The target is a putative death-on-curing protein from Bacillales, possibly a single domain of it: MVYYLTAEEIIFLHYTIMEMYDDAEQAGIKFPDKFAWMLERPKTKLFGEEQFPSIIEKACCYYHSIATGHIFHNGNKRTALAVFVTFLDLNGYELTMTNKEAEDFTVYLAEDAKFRGNDCIQHLVRELKDYIRPIQKQKE

The starting antibody Fv, with its heavy chain (HC) and light chain (LC) each numbered sequentially: VH: EVQLEQSGAELMKPGASVKISCKATGYSITDYAIEWIKQRPGHSLEWIGEISLQFNVIYYNEKVKGKVTFTADASSNTAYMQLSSLTSEDSAVYYCARMNRKDFYWGQGTTLTVSS VL: DIELTQSPATLSVTPGDSVSLSCRASQSVSNSLHWYQQKSHESPRLLIKYASTLVSGIPSRFSGSGSGTDFTLSINSVETEDFGVYFCQQSYLDPWTFGGGTKLDIK

In silico complex, binder last:
Amino acid sequence: MVYYLTAEEIIFLHYTIMEMYDDAEQAGIKFPDKFAWMLERPKTKLFGEEQFPSIIEKACCYYHSIATGHIFHNGNKRTALAVFVTFLDLNGYELTMTNKEAEDFTVYLAEDAKFRGNDCIQHLVRELKDYIRPIQKQKE
Amino acid sequence: EVQLEQSGAELMKPGASVKISCKATGYSITDYAIEWIKQRPGHSLEWIGEISLQFNVIYYNEKVKGKVTFTADASSNTAYMQLSSLTSEDSAVYYCARMNRKDFYWGQGTTLTVSS
Amino acid sequence: DIELTQSPATLSVTPGDSVSLSCRASQSVSNSLHWYQQKSHESPRLLIKYASTLVSGIPSRFSGSGSGTDFTLSINSVETEDFGVYFCQQSYLDPWTFGGGTKLDIK
């Protein structure tokens, strides 16, 4: 069972990130239609078939949409990374990058032409899979 | 140590199907993706696609869509590639490989000959 | 698809010569370009990963340079075991693609 992030959770993450960087004045959704699409993208079905059936594909949908979509007035890269890491964690995975590596990768995702074309989620998945591992959980 | 051991050479007739195996030792195939690669005699290598059991993800080169099917069996630690509706264009050496940023491991190759 | 063009197609040399092999991409592949050696009836052997990183166990006479679209594999003082076919491969975009190869031959 996949835990999808709600609008409220993503908005909470966004404002939390903006406050942490002393940028709360620049917080908020700039394009509500893009925000709505970002929420639905990981659930996309064509002819009854999920287009992003795996956890990593769904995580990359959030990551890509927020990092490249200009959804928020500011803080899109920082919010994208926070949402990506949070979605992975809630679904039993962790990103093994250092903070610096993750920040640099987020800039690369936002800027590189590789991620603006067809199959951008496939390309993102294939680059990130070496940095994503299952969380080792103790007895509950 | 990591090794990828492939099934033996195959001689097939046009229109048949064949399944090539790639058995991993030294690690679990649930932990890393497997790439499949084709090389026709005297030609360069062609990427066929990737299977990842870790994430339940399969990607095919569009040029081979409908020709190949990837499967794997975690209990035998073996990946498979099935080719269908064989033609002489399918005659090649086929490799499985594990390729990531850190390490590149190649199987020894499986020669497929399709002749009428 | 990203096309990789290797030149020359064949290079005939005497052991001890130094050589450079070219690989040109049809669009930028950043540093995601790798070099392989393949001998008759063998699987490819990785020499250089990510344009310039020498793989452990590969002789230091091999080196790689370049980024973006233009890449070079250099062999300083070729040895008899270096004869074979050399391929470049990009891992920047799917489908991963390989160059047509350069055959390094005995003169």
């Amino acid at each position: 069972m996949v835990y999808y992030l709600t609008a409220e959770e993503i908005i909470f993450l966004h404002y939390t990130i903006m406050e942490m960087y002393d940028d709360a004045e620049q917080a908020g959704i700039k394009f509500p239609d893009k925000f709505a699409w970002m929420l639905e993208r990981p659930k996309t079905k064509l002819f009854g078939e999920e287009q992003f059936p795996s956890i990593i594909e769904k995580a990359c949908c959030y990551y890509h949409s927020i990092a490249t979509g200009h959804i928020f007035h500011n803080g899109n890269k920082r919010t994208a990374l926070a949402v990506f890491v949070t979605f992975l964690d809630l679904n039993g995975y962790e990103l093994t990058m250092t903070n610096k590596e993750a920040e640099d990768f987020t800039v690369y995702l936002a800027e590189d032409a590789k991620f603006r074309g067809n199959d951008c989620i496939q390309h993102l998945v294939r680059e990130l899979k070496d940095y994503i591992r299952p969380i080792q959980k103790q007895k509950e | 140590e990591v090794q990828l051991e492939q099934s033996g050479a195959e001689l097939m007739k046009p229109g048949a199907s064949v399944k090539i195996s790639c058995k991993a030792t030294g690690y679990s195939i649930t932990d890393y993706a497997i790439e499949w690669i084709k090389q026709r005699p005297g030609h360069s290598l062609e990427w066929i696609g990737e299977i990842s059991l870790q994430f339940n993800v399969i990607y095919y080169n569009e040029k081979v869509k409908g020709k190949v099917t990837f499967t794997a069996d975690a209990s035998s630690n073996t990946a498979y590639m099935q080719l269908s509706s064989l033609t002489s264009e399918d005659s090649a050496v086929y490799y499985c490989a594990r390729m990531n940023r850190k390490d590149f491991y190649w199987g020894q190759g499986t020669t497929l000959t399709v002749s009428s | 698809d990203i096309e990789l063009t290797q030149s020359p197609a064949t290079l005939s040399v005497t052991p001890g010569d130094s050589v450079s092999l070219s690989c040109r991409a049809s669009q930028s592949v950043s540093n995601s370009l790798h070099w392989y050696q393949q001998k008759s009836h063998e699987s490819p052997r990785l020499l250089i990963k990510y344009a310039s990183t020498l793989v452990s166990g590969i002789p230091s006479r091999f080196s790689g340079s370049g980024s973006g679209t233009d890449f070079t594999l250099s062999i300083n003082s070729v040895e008899t075991e270096d004869f074979g076919v050399y391929f470049c491969q990009q891992s920047y975009l799917d489908p991963w693609t390989f160059g047509g190869g350069t055959k390094l031959d005995i003169k």

All structures and binding outcomes here are computed predictions, not measurements.

## Candidate 1

When HC F55A, Y59F and R101Y enter the starting design, predicted binding declines sharply. In CDR-H2, HC F55 originally rests against target I56, Y93, K129 and I132, and HC Y59 against target Q122, V125 and R126. HC R101, in CDR-H3, hydrogen-bonds to target Y131. The variant cannot be placed reliably. Alanine's smaller hydrophobic surface may contribute, but the three effects are inseparable.

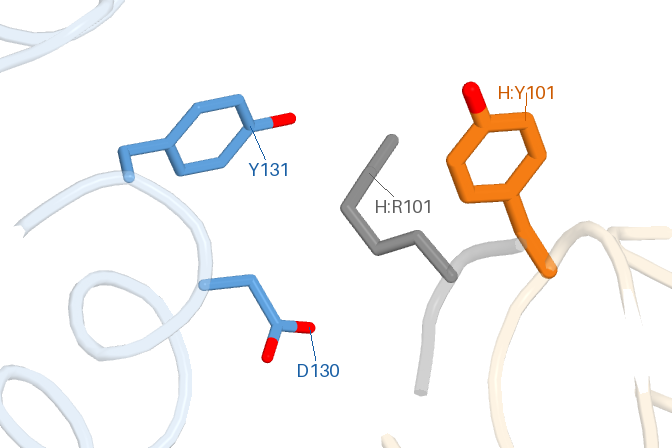
HC R101Y overlaid on the earlier pose near target D130 and Y131, with the old side chain gray, the new one orange and the target blue. These views use one predicted model apiece and draw its polar contacts as dashes; only those that persist from model to model count as bonds in the text.

## Candidate 2

LC Y92I is predicted to bind far more loosely than the working design, still the starting sequence. This CDR-L3 tyrosine lies against target D112 and K114, hydrogen-bonding to the first and, through its backbone, to the second. Isoleucine yields no dependable pose, perhaps because it lacks both ring and hydroxyl.

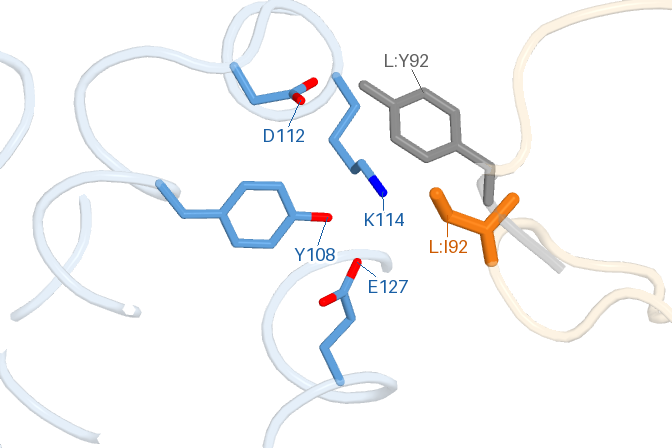
LC Y92I beside target Y108, D112, K114 and E127.

## Candidate 3

LC L93Q renders the modelled binder much less sticky. The leucine, also in CDR-L3, nestles against target K114 and H123, whereas glutamine leaves the binding geometry uncertain. A polar amide probably makes a poorer cover for the lysine's hydrocarbon stem and the histidine ring.

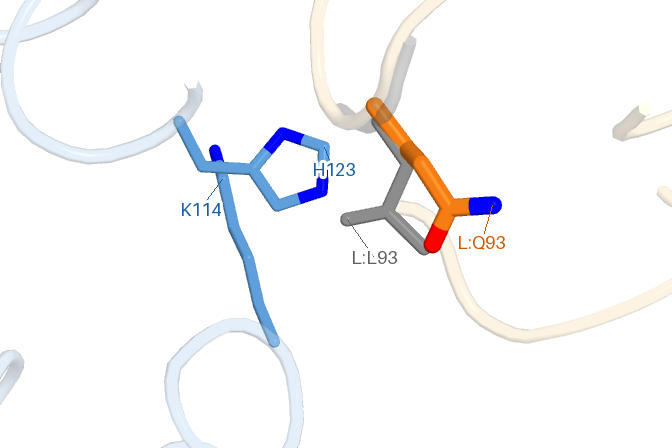
LC L93Q beside target K114 and H123.

## Candidate 4

The HC R101K variant's predicted grip is tighter than before. Arginine packs against target Y131 and hydrogen-bonds to it, while lysine, equally positive but slimmer, only grazes it. These contacts do not explain the gain. The mutation joins the working design.

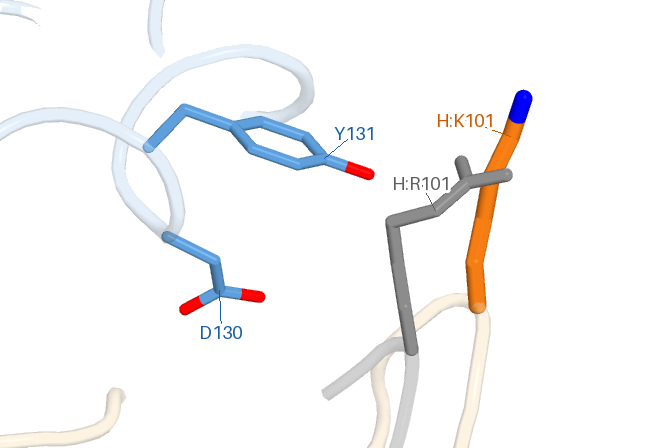
HC R101K near target D130 and Y131.

## Candidate 5

For HC Y32R and Q54Y with LC S91K, the prediction in brief is much worse. All three original residues are peripheral: HC Y32 brushes target D130, HC Q54 skims target Y93 and I132 through P134, and LC S91 just reaches target K114. No credible complex emerges. Added bulk or positive charge could be responsible.

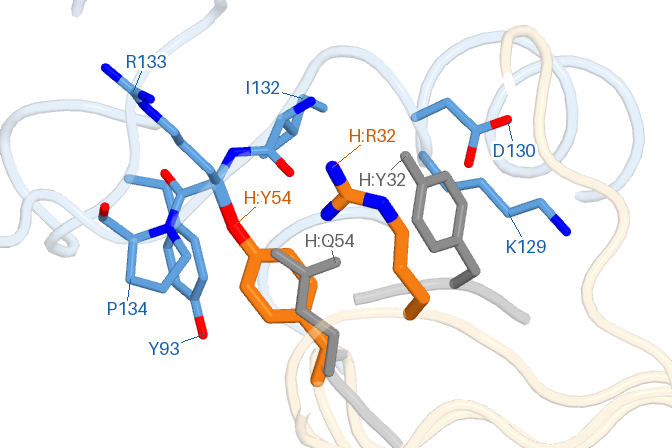
HC Q54Y and Y32R near target Y93, D130, I132, R133 and P134.

## Candidate 6

HC F55L registers a predicted affinity gain. Leucine keeps the packing against target I56, K129 and I132 but gives up Y93. Meanwhile, HC E35 in CDR-H1 gains a salt bridge to target K129. A smaller hydrophobic side chain may let the surfaces settle together more comfortably. The working design now carries HC F55L and R101K.

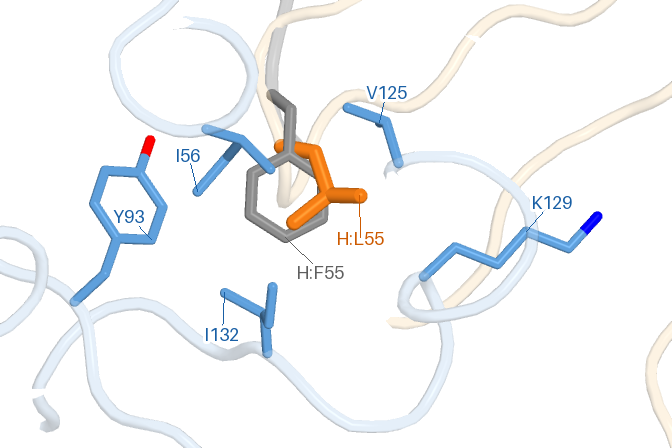
HC F55L among target I56, Y93, V125, K129 and I132.

## Candidate 7

When HC V57N, LC D94H and LC W96Y are introduced, computed binding falls steeply. Beforehand, HC V57 leans on target E57 and LC W96 on target R126. LC D94 forms a salt bridge with that same arginine, a hydrogen bond to target Q122 and a backbone hydrogen bond to target H123. The variant's placement is unreliable, plausibly because two of the arginine's partners change at once.

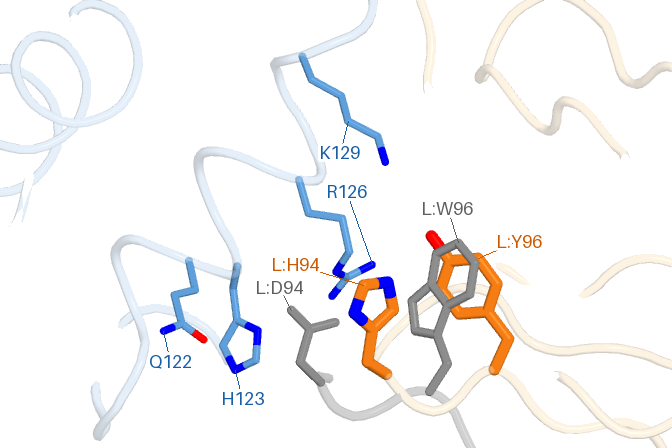
LC D94H and W96Y near target Q122, H123, R126 and K129.

## Candidate 8

LC D94G is expected to bind more loosely than the working design. Glycine loses the aspartate's salt bridge and hydrogen bonds, retaining only faint contact with target H123 and R126. Elsewhere, HC L55 leaves target I56, while HC Q54 gains packing against target P134 and the HC K101 backbone bonds to target D130. Those additions apparently cannot compensate for the missing carboxylate.

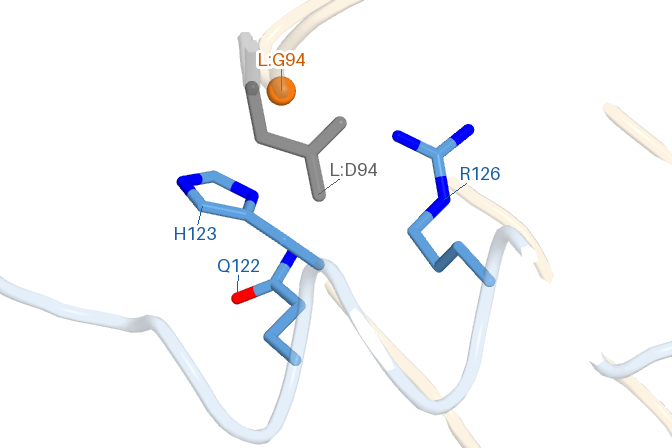
LC D94G beside target Q122, H123 and R126.

## Candidate 9

HC Y32D and E35V with LC Y92W make the binder far less sticky in the prediction, with no trustworthy pose. HC Y32 has only glancing contacts, but HC E35 pairs with target R126 and K129, which uncharged valine cannot do. Tryptophan keeps LC position 92 aromatic beside target D112 and K114, yet is larger and has no hydroxyl. Any of the three could contribute.

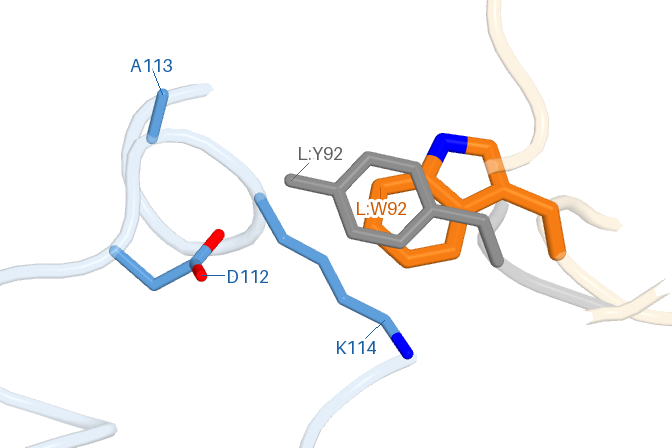
LC Y92W beside target D112, A113 and K114.

## Candidate 10

With HC Y59N, LC Y92I and LC D94G, the modelled grip is much looser than before. In the working design, HC Y59 hydrogen-bonds to target E57 and covers target Q122, V125 and R126. The new contacts cannot be assigned. Both LC mutations are already unfavorable alone, so we learn little about the asparagine.

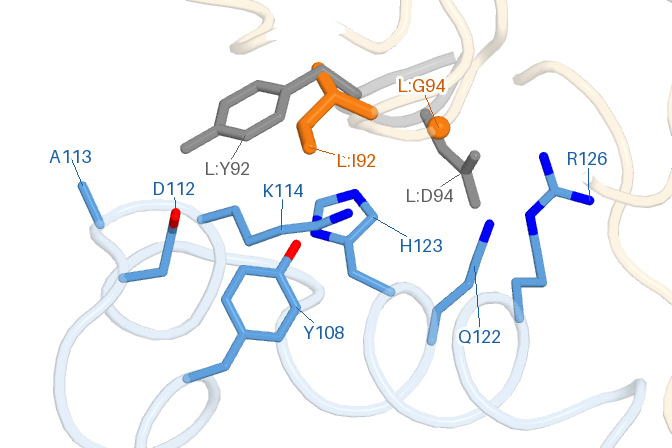
LC Y92I and D94G overlaid on the earlier pose near target D112, K114, Q122, H123 and R126.

## Candidate 11

Summed up briefly, LC D94V is predicted to be far worse. The aspartate's network with target Q122, H123 and R126 gives way to an uncertain pose. Valine lacks the charge, as glycine does, and its branched, nonpolar side chain may also crowd this polar site, which would account for the larger loss.

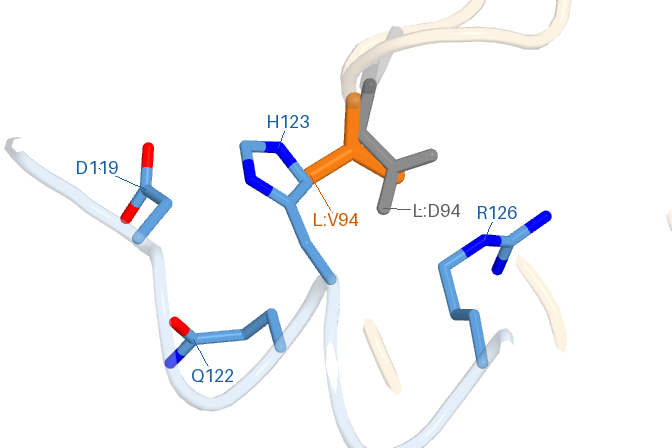
LC D94V near target D119, Q122, H123 and R126.

## Candidate 12

HC Y32Q and L55Y with LC W96D register a large predicted affinity loss. HC Y32 merely skirts target D130 and R133, while HC L55 fits against target I56, K129 and I132, and LC W96 against target R126. No convincing arrangement replaces these contacts. Tyrosine may overfill the leucine's patch, and aspartate removes a broad ring from beside the arginine, but neither effect is isolated.

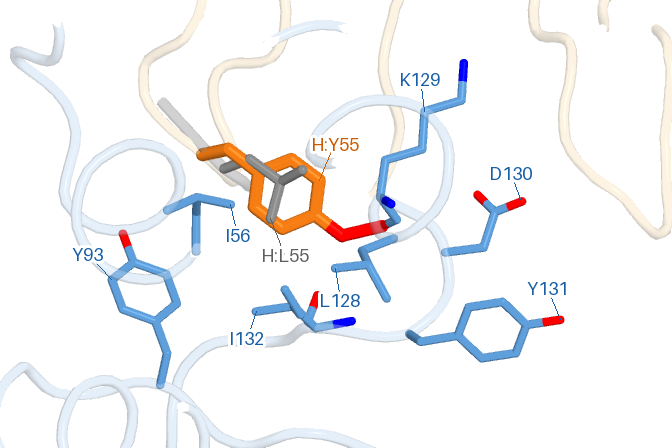
HC L55Y among target I56, Y93, K129 and I132.

## Candidate 13

When HC Y59R is introduced, predicted binding drops heavily. Tyrosine bonds to target E57 and lies along the helix bearing target Q122, V125 and R126. Arginine could in principle pair with the glutamate, yet gives no reliable pose. Lost ring packing and repulsion from target R126 are plausible causes.

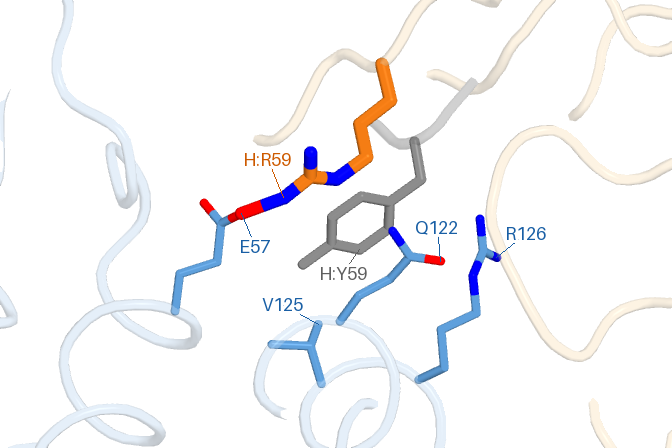
HC Y59R beside target E57, Q122, V125 and R126.

## Candidate 14

HC S52N, Q54N and N56D, all in CDR-H2, together give tighter predicted binding than the working design. HC N52 lightly touches target K129, where serine had no steady partner. HC N54 trades several glancing contacts for a hydrogen bond to the backbone of target I132. HC D56 still brushes target S54 and now also Y93, against which HC L55 packs again. The shorter amide's new bond is an attractive explanation, but credit belongs to the set, and all three are kept.

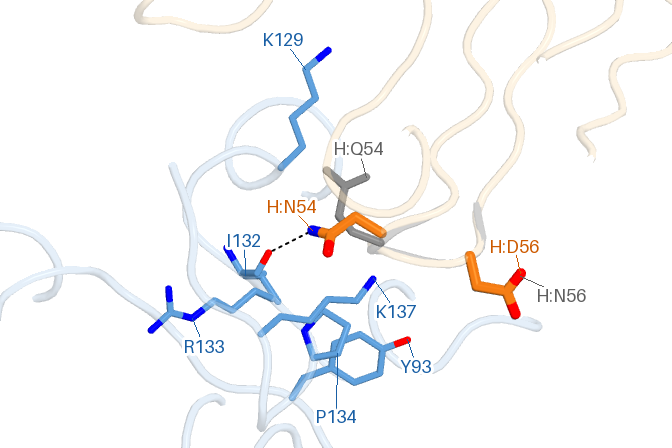
HC Q54N and N56D near target Y93, K129, I132, R133, P134 and K137.

## Candidate 15

LC D94T leaves the modelled binder much less sticky. Threonine still lies against target R126 but loses the salt bridge and the hydrogen bonds to target Q122 and H123. The disruption spreads: HC E35 loses its salt bridge to target R126, HC E50 its packing there, and HC N100 its packing against target D130. Like valine, threonine is uncharged and branches near the backbone, and its hydroxyl seems no substitute for a carboxylate. The mutation is dropped.

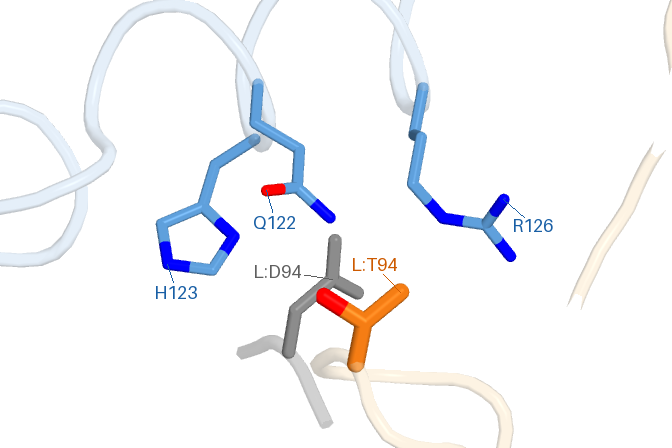
LC D94T beside target Q122, H123 and R126.

## The final design

The best design is candidate 14, carrying HC S52N, Q54N, F55L, N56D and R101K with an unchanged LC. Its modelled interface is confident, and its predicted binding is far better than the start's.

Its sequence is: VH: EVQLEQSGAELMKPGASVKISCKATGYSITDYAIEWIKQRPGHSLEWIGEINLNLDVIYYNEKVKGKVTFTADASSNTAYMQLSSLTSEDSAVYYCARMNKKDFYWGQGTTLTVSS VL: DIELTQSPATLSVTPGDSVSLSCRASQSVSNSLHWYQQKSHESPRLLIKYASTLVSGIPSRFSGSGSGTDFTLSINSVETEDFGVYFCQQSYLDPWTFGGGTKLDIK

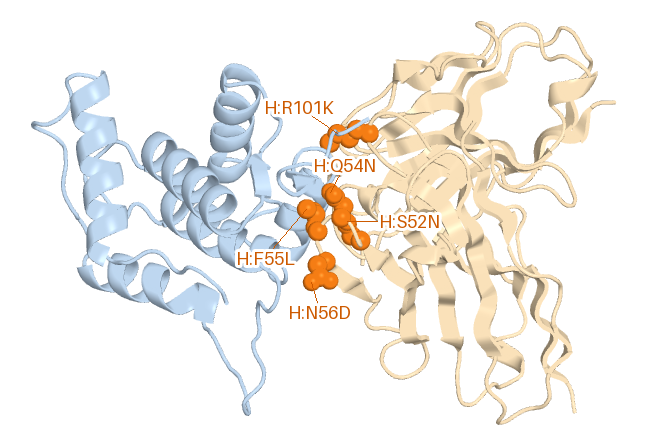
The final complex, with the target pale blue, the binder pale orange and the mutated side chains as orange spheres.

## What the target wants

The predictions favor acids and aromatic rings around target R126 and K129. HC E35 and E50 form salt bridges to both, LC D94 pairs with the arginine, and HC W47, HC Y59 and LC W96 pack against it. Single mutations support keeping aspartate at LC 94 and tyrosine at HC 59, along with tyrosine at LC 92 and leucine at LC 93 against target D112, K114 and H123.

The predicted gains come from modest HC changes: leucine at 55 beside target I56 and I132, lysine at 101, and the combined short polar residues at 52, 54 and 56. In the final model, HC K101 packs against target Y131 and forms a salt bridge with target E127.

The predictions disfavor removing the charge at LC 94, especially with a branched replacement, as well as isoleucine at LC 92, glutamine at LC 93 and arginine at HC 59.